Mutational analysis of an antibody Fv designed against ribosomal protein uL23

The target was large ribosomal subunit protein uL23 from the Microgenomates group: MKHVVFKPRISEKSLDLASTGWYTFVVGNNARKEEITKAVNDLYGVTVTDVRTANVVGKERRVGKNRKVLRKSDWKKAFVRLSKGQKIDAFEVTSEGEKKT

The starting Fv, numbered sequentially along each chain, was: VH: EVQLVESGPSLVKPSQTLSLTCSVTGDSVKSSLWNWIRKFPGNKLEFMGYILPKGYAFYKPSLKSRISITRDTSKNQYFLQLNSVTAEDTATYYCARVLQIPDDYEEYMDYWGQGTSVTVSS VL: DIQMTQTTSSLSASLGDGITISCRASQDILSFVNWYQQKPDGTVKLLIYYLNDLQSGVPSRFSGSGSGTDYSLTISNLEQEDIATYFCQQYFYTPWTFGGGTKLEIK

This is the structural model for those sequences.
């Protein structure tokens, strides 16, 4: 599979980053900065201005009867910054989810 | 063990607001993602949205204009409000816990409530 | 939205048989697929996450497979307790979407 960008990563940490203009994605471990830029531009119709990557410190986990281990060598995080005024709708949330009593 | 129980009215009139409660035991509504899903007649399941540990809510775009998911951490409950309901909102409504593994890409609903049937009718 | 299609709405099989339930995505979902079981009493349980990883407590006679747009759930050595409706679900992109379900009956 030659997919560079696997999926957007939506978590509390990635949503905090999105408020500062950085969007988080799961990408292939061997994905280069230029490949990530092109993939995000193409997938979301945006203009990426900066890319940073970080290795994921994954934990060994037992999965199914096959005992497969998901390792950090399979994927990494990419943080992308967009041109001013652009956003990725997949990261749009509402901040008032708590009900007061 | 984690248990979720839906509660609320079984009949709601058109144009009113549907309000449901999910009561959670065995886990804190502050520590995981908490989801609402509905099943229409004919077995079609629809993801509606979830609330995250810090209180952010993420909604299915088609519902965003009339849905609200909130929580009361002191009662360990979370809620669904769906405004301006029509007969098309008739469904069985489920609450569910979403596991999102940090530093991994698995996301799944590992505990579900029994479901509560809601009919929207005059 | 990514559409998930289970073209078979019901299957009938005998105890001890194996069956395969198909699920097709409207685009490549890179194996980001889960499977759920809903018993006749309405109880819903996660069976399989991320293509073929069994949830704790799920018998090894359940397995998942597939790639790209085509995925399947296989149940071997069918037992009476397997009478249920089975749903695939993608979590590649939000909103998460489900197949229409496949009802399994034991004759």
């Amino acid at each position: 599979m030659k997919h560079v960008v696997f999926k957007p990563r939506i978590s509390e940490k990635s949503l905090d980053l999105a408020s500062t203009g950085w969007y988080t994605f799961v990408v292939g471990n061997n994905a280069r900065k230029e490949e990530i830029t092109k993939a995000v531009n193409d997938l979301y119709g945006v203009t990426v201005t900066d890319v940073r990557t970080a290795n994921v410190v994954g934990k060994e986990r037992r999965v199914g009867k096959n005992r497969k281990v998901l390792r950090k060598s399979d994927w990494k995080k990419a943080f992308v910054r967009l041109s001013k005024g652009q956003k990725i709708d997949a990261f749009e949330v509402t901040s008032e989810g708590e009900k007061k009593t | 063990e984690v248990q979720l129980v839906e509660s609320g009215p079984s009949l709601v009139k058109p144009s009113q607001t549907l309000s449901l409660t999910c009561s959670v035991t065995g886990d804190s509504v502050k520590s995981s993602l908490w989801n609402w899903i509905r099943k229409f007649p004919g077995n079609k399941l629809e993801f509606m949205g979830y609330i995250l540990p810090k209180g952010y809510a993420f909604y299915k775009p088609s519902l965003k204009s009339r849905i609200s998911i909130t929580r009361d951490t002191s009662k360990n409950q979370y809620f669904l409000q769906l405004n301006s309901v029509t007969a098309e909102d008739t469904a069985t409504y489920y609450c569910a816990r979403v596991l999102q593994i940090p530093d991994d890409y698995e996301e799944y609903m590992d505990y579900w409530g029994q479901g509560t049937s809601v009919t929207v009718s005059s | 939205d990514i559409q998930m299609t289970q073209t078979t709405s019901s299957l009938s099989a005998s105890l001890g048989d194996g069956i395969t339930i198909s699920c097709r995505a409207s685009q490549d979902i890179l194996s980001f697929v889960n499977w759920y079981q809903q018993k006749p009493d309405g109880t819903v349980k996660l069976l399989i996450y991320y293509l073929n990883d069994l949830q704790s407590g799920v018998p090894s006679r359940f397995s998942g497979s597939g790639s790209g747009t085509d995925y399947s759930l296989t149940i071997s050595n069918l037992e009476q307790e397997d009478i249920a409706t089975y749903f695939c679900q993608q979590y590649f992109y939000t909103p998460w979407t489900f197949g229409g379900g496949t009802k399994l009956e034991i004759k």

Every structure and binding effect described here was predicted by computation rather than measured.

The first candidate changed light-chain Y to R at position 93, where the tyrosine packed against target P8. In silico, its affinity was on par with the starting design, which remained the running best. The arginine only grazed target V5, F6 and L43, suggesting that the P8 contact mattered little.

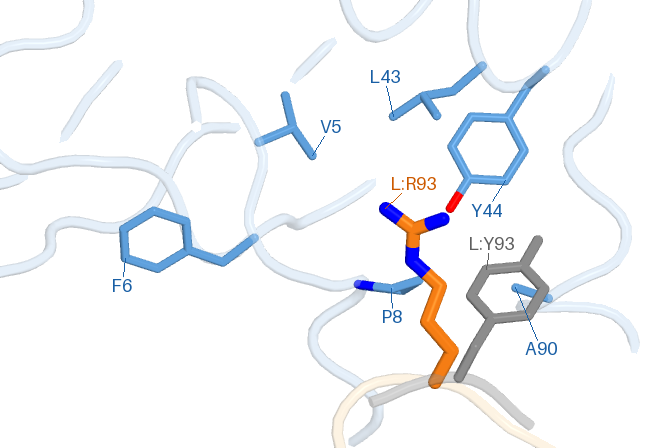
Light-chain Y to R at position 93 near target F6 and P8, with the old side chain gray, the new one orange and target residues blue. Throughout, dashed lines are the polar contacts of just the one model drawn; the text goes by what most predictions agree on, which may be fewer bonds.

Three light-chain mutations followed: D to P at position 28, D to G at 53 and Y to I at 93. The old residues had respectively brushed target H3, formed a salt bridge with R61 and packed against P8. The set seemed neutral for predicted binding and was dropped. None of the replacements made a firm contact, although heavy-chain residues 101, 102 and 104 gained contacts with target K59, perhaps compensating.

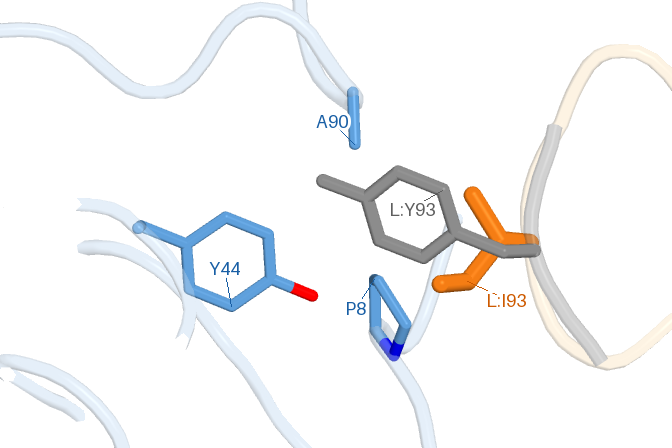
Light-chain Y to I at position 93, with target P8, Y44 and A90.

Heavy-chain A to I at position 57 altered a residue hydrogen-bonded, backbone to backbone, with target T94. It rendered the binder more potent in the prediction and became the running best. Isoleucine kept the bond and also packed against T94, while the pose shifted and heavy-chain Y56 met target D16. The branched side chain probably covered surface that alanine could not reach.

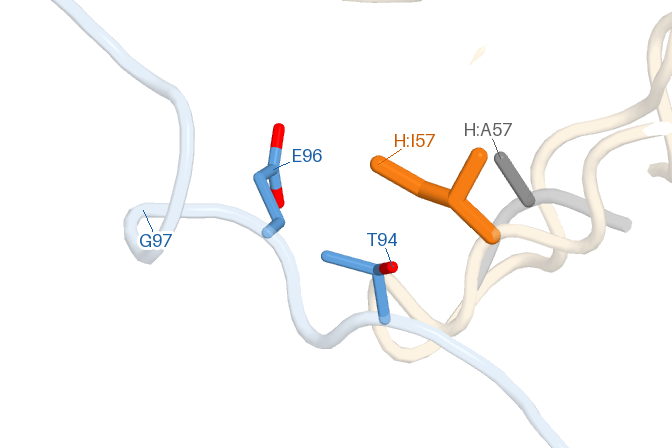
Heavy-chain A to I at position 57, with target T94, E96 and G97.

The next candidate combined heavy-chain I to A at position 57 and D to E at 104 with light-chain F to D at 92. I57 had held target T94, D104 had bonded to R9 and paired with K72, and F92 had packed against F6 and K7. The running best was predicted to remain by far the better binder. The candidate could not be placed reliably on the target, so contacts offered no explanation, though surrendering hydrophobic packing at two sites was a plausible cause.

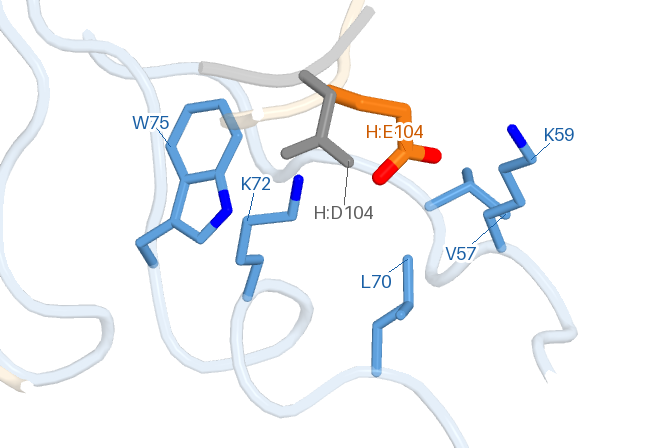
Heavy-chain D to E at position 104, with target K59, K72 and W75.

Heavy-chain Y to I at position 50 was paired with light-chain D to Q at 28. The tyrosine had lightly touched target I10, and the aspartate was by then hydrogen-bonded to H3. The computed verdict was essentially no change, and neither was kept. I50 made no lasting contact and Q28 rested against H3, so both sites appeared peripheral.

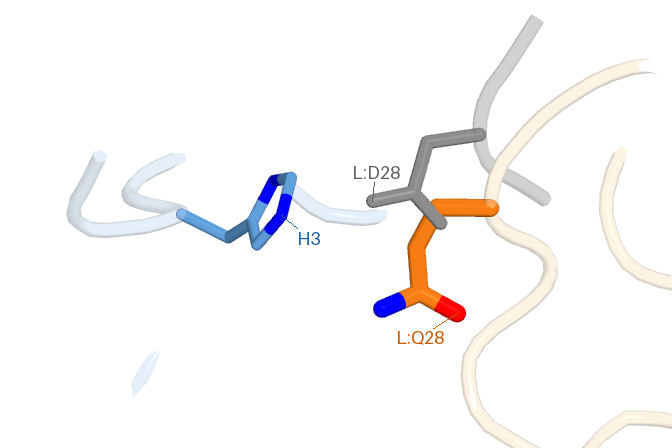
Light-chain D to Q at position 28, with target H3.

In the third heavy-chain binding loop, CDR-H3, a candidate changed P to E at position 102, D to E at 104 and Y to L at 105. P102 had a backbone hydrogen bond with target K59, D104 engaged R9 and K72, and Y105 lay against V26 and W75. Following these mutations, predicted binding was enhanced, and all three entered the running best.

E102 formed a backbone hydrogen bond with target R9, hydrogen-bonded to S11, packed against K13 and made a salt bridge with K77. E104 kept the R9 bond and paired with K59 and R61, while L105 preserved the hydrophobic packing. Long acidic side chains plausibly suited this basic surface, although no single mutation could be credited.

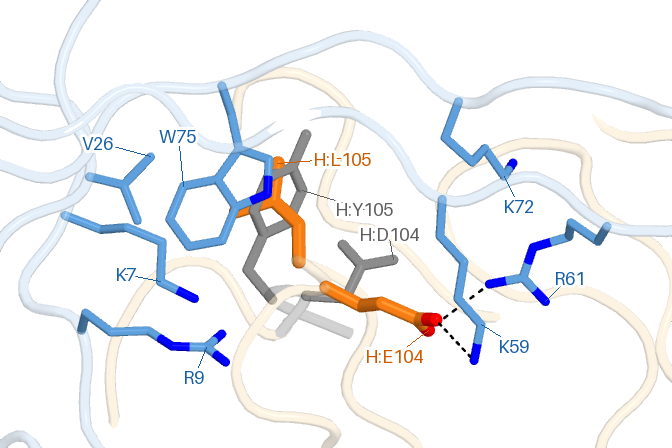
Heavy-chain Y to L at position 105 and D to E at 104, with target R9, V26, K59, R61 and W75.

Light-chain Y to R at position 49 replaced a hydrogen-bonding partner of target R61. The modelled affinity was level with the running best, which stayed in place. The new arginine brought a like charge close to R61 without evident penalty, possibly because both flexible side chains could turn toward solvent.

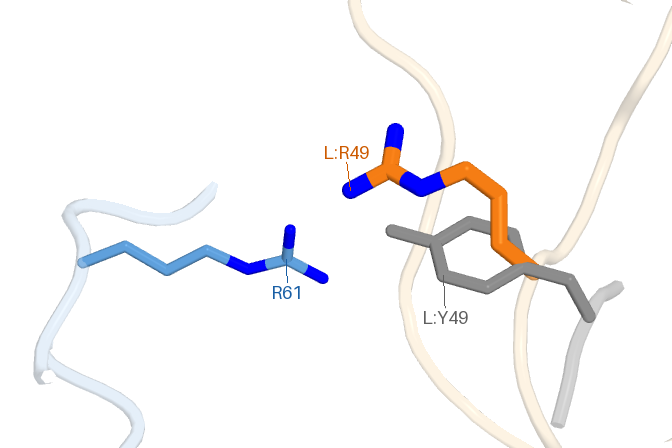
Light-chain Y to R at position 49, with target R61.

Another heavy-chain candidate changed I to A at position 57, E to P at 102 and L to G at 105. These residues had engaged target T94, the polar site around R9 and K77, and the V26 and W75 patch, respectively. The set seemed to hurt predicted binding severely and was discarded. In a shifted pose, A57 retained only its backbone bond, P102 had no stable partner and G105 scarcely reached W75. Losing side-chain contacts at three sites together probably explained the size of the decline.

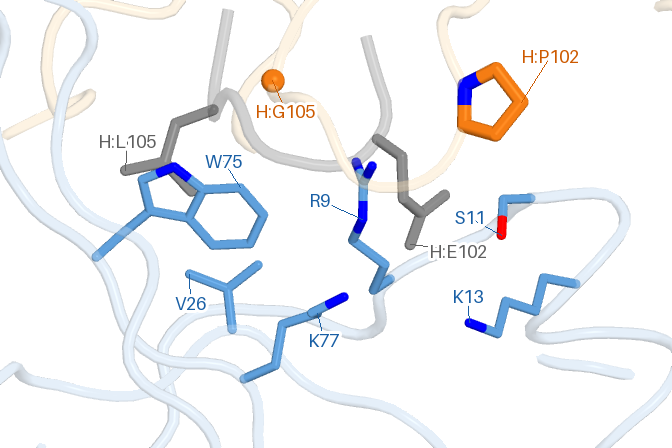
Heavy-chain E to P at position 102 and L to G at 105, with target R9, V26, W75 and K77.

Heavy-chain I to V at position 51 shortened a residue in marginal contact with target E96. It left the binder neither more nor less potent in the model and was not retained. Valine lost that contact, which had presumably contributed little, while heavy-chain I57 settled against E96.

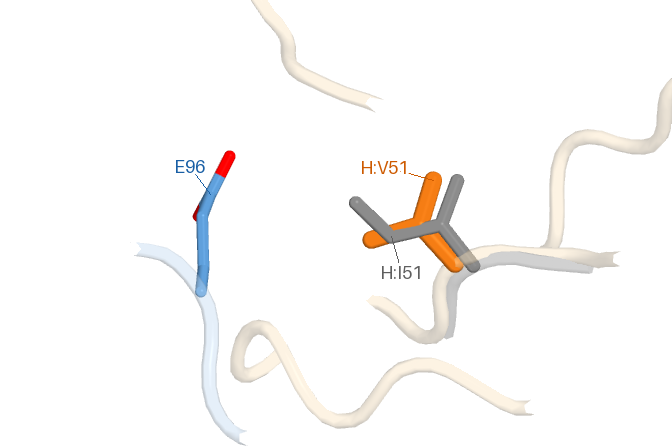
Heavy-chain I to V at position 51, with target E96.

Heavy-chain E to K at position 102 and E to N at 104 were then combined with light-chain Y to R at 91. The glutamates had formed salt bridges with target K77, K59 and R61, and Y91 had a backbone hydrogen bond with K7. With these mutations, the running best was expected to stay the better binder. R91 kept the backbone bond, but K102 and N104 merely skimmed the target, and heavy-chain E106 lost its salt bridge with K72. Removing negative charge and adding positive charge probably sat poorly with so basic a surface.

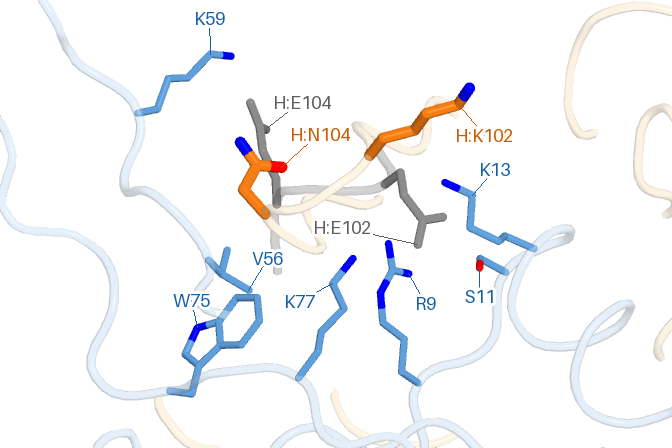
Heavy-chain E to K at position 102 and E to N at 104, with target R9, K59, W75 and K77.

A light-chain candidate changed D to G at position 28, F to D at 32 and Y to F at 49. The original residues had grazed target H3, packed against K7 and hydrogen-bonded to R61. The predicted verdict was no appreciable change, so the running best stood. G28 and F49 lost their contacts, as did light-chain Y91 with K7, while D32 formed a salt bridge with K7. That lysine appeared to accept either a ring against its aliphatic stem or an acid at its tip.

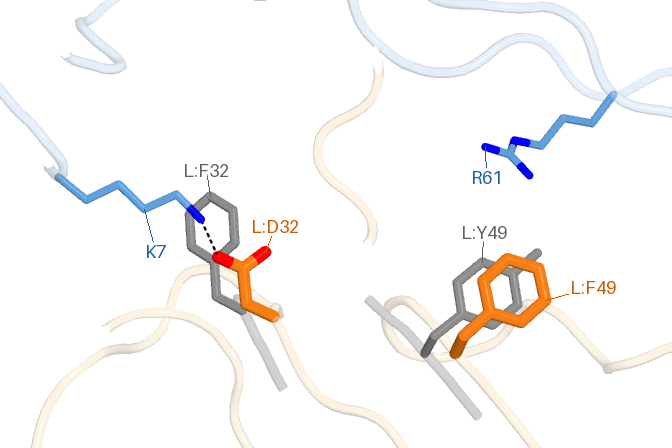
Light-chain F to D at position 32 and Y to F at 49, with target K7 and R61.

Heavy-chain L to K at position 52 accompanied F to I at 58. The leucine had packed against target E12, and the phenylalanine had brushed A90 and V93. Following the pair, computed binding was reduced, and both were rejected. K52 packed against E12 and L15, and I58 against V93, so the local contacts did not explain the decline. Elsewhere, heavy-chain Q100 lost its packing on target S11 and E107 its salt bridge with R9, hinting at an indirect cost.

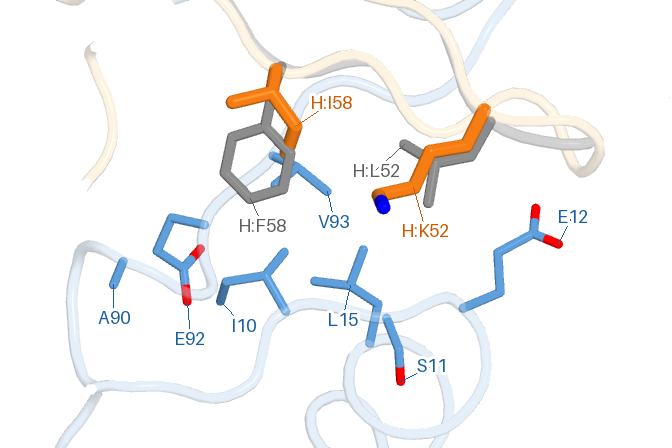
Heavy-chain L to K at position 52 and F to I at 58, with target E12, L15 and V93.

Light-chain Y to I at position 49 again replaced the tyrosine bonded to target R61. In silico, affinity was comparable to that of the running best, which was kept. Isoleucine made only glancing contact with R61. Since arginine and phenylalanine had also been tolerated, the hydrogen bond appeared dispensable.

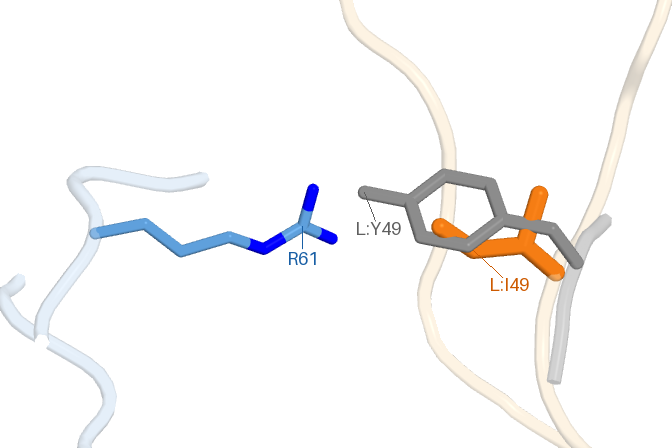
Light-chain Y to I at position 49, with target R61.

Heavy-chain E to I at position 102 came with D to V at 103. Both acids had paired with target K77, and D103 had also contacted V56 and W75. The mutations seemed to hurt predicted binding and were set aside. The pose moved, with I102 packing against R9 and S11, and V103 against V56 and K59. Both K77 salt bridges disappeared, as did the backbone bonds from heavy-chain residues 101, 102 and 104 to R9. Hydrophobic contact apparently could not replace this polar network.

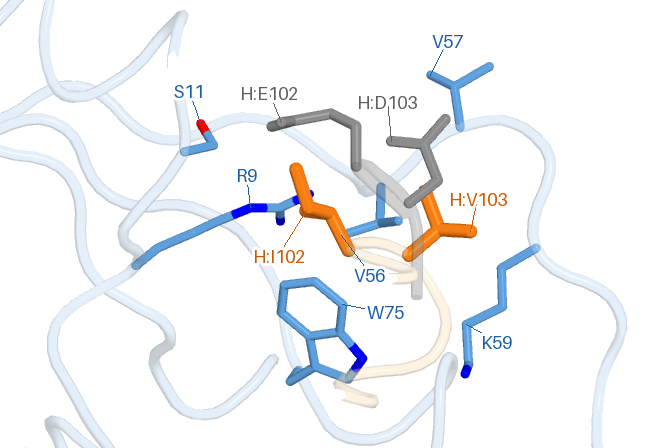
Heavy-chain E to I at position 102 and D to V at 103, with target R9, S11, V56 and K59 and the old binder superposed on the new pose.

The heavy chain next received I to T at position 57, Q to H at 100 and E to D at 102. I57 had packed against target T94, Q100 had engaged I10 and S11, and E102 had bridged R9, S11, K13 and K77. The combination rendered the binder far less potent in the prediction and was not adopted. H100 reproduced the glutamine's contacts, but T57 exchanged packing for another hydrogen bond to T94. D102 paired with K13 and no longer reached S11 or K77. Charge without sufficient length may have been inadequate, although the three effects were not separated.

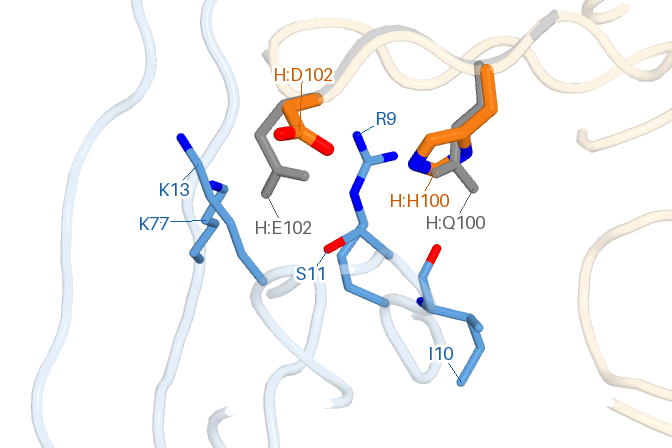
Heavy-chain E to D at position 102 and Q to H at 100, with target I10, S11, K13 and K77.

Light-chain L to F at position 30 was tested with F to V at 92. Both old residues had packed against target F6, and F92 also against K7. With this pair, the running best was predicted to be outperformed, and the candidate replaced it. F30 covered both H3 and F6, V92 retained K7, and light-chain Y93 gained a hydrogen bond to target Y44. Moving the aromatic ring may have improved the fit around F6, but neither mutation was tested alone.

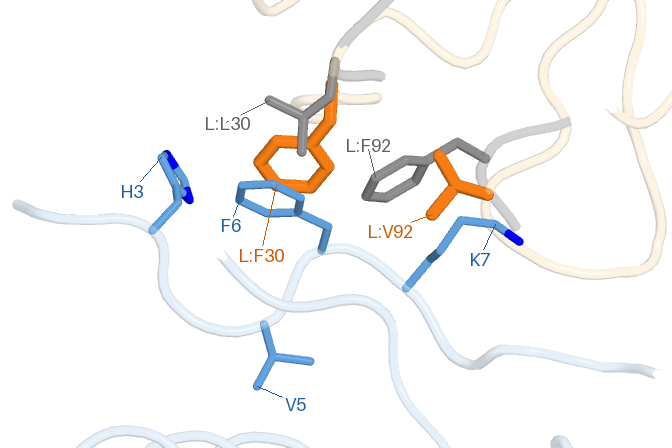
Light-chain L to F at position 30 and F to V at 92, with target H3, F6 and K7.

This candidate was the overall best, with a confidently modelled interface and predicted binding far better than at the start. It carried heavy-chain I57, E102, E104 and L105 and light-chain F30 and V92: VH: EVQLVESGPSLVKPSQTLSLTCSVTGDSVKSSLWNWIRKFPGNKLEFMGYILPKGYIFYKPSLKSRISITRDTSKNQYFLQLNSVTAEDTATYYCARVLQIEDELEEYMDYWGQGTSVTVSS VL: DIQMTQTTSSLSASLGDGITISCRASQDIFSFVNWYQQKPDGTVKLLIYYLNDLQSGVPSRFSGSGSGTDYSLTISNLEQEDIATYFCQQYVYTPWTFGGGTKLEIK

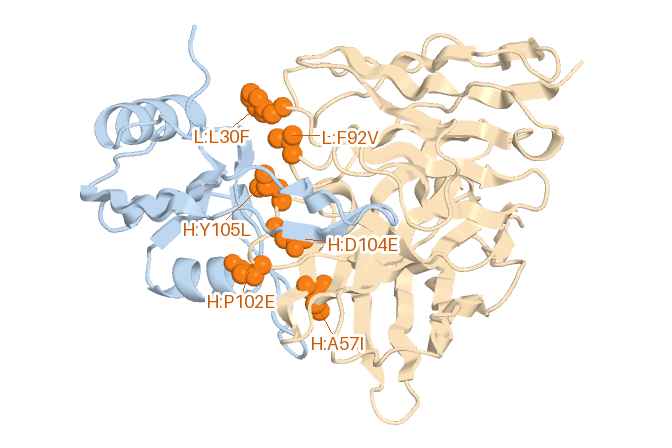
The final complex, with the target pale blue, the binder pale orange and side chains differing from the start as orange spheres.

The predictions favored an acidic CDR-H3 against target R9, K72, K77 and their basic neighbors, with glutamate at heavy-chain 102, acids at 103 and 104, and leucine at 105 covering V26 and W75. They also favored isoleucine at heavy-chain 57 against target T94, the only gain isolated to a single mutation, and light-chain F30 with V92 over target H3, F6 and K7. Light-chain positions 28, 49 and 93 and heavy-chain 51 tolerated substitution. The combinations to avoid, on this computed evidence, were those that removed or shortened the CDR-H3 acids, put a small or polar residue at heavy-chain 57, or paired lysine at heavy-chain 52 with isoleucine at 58.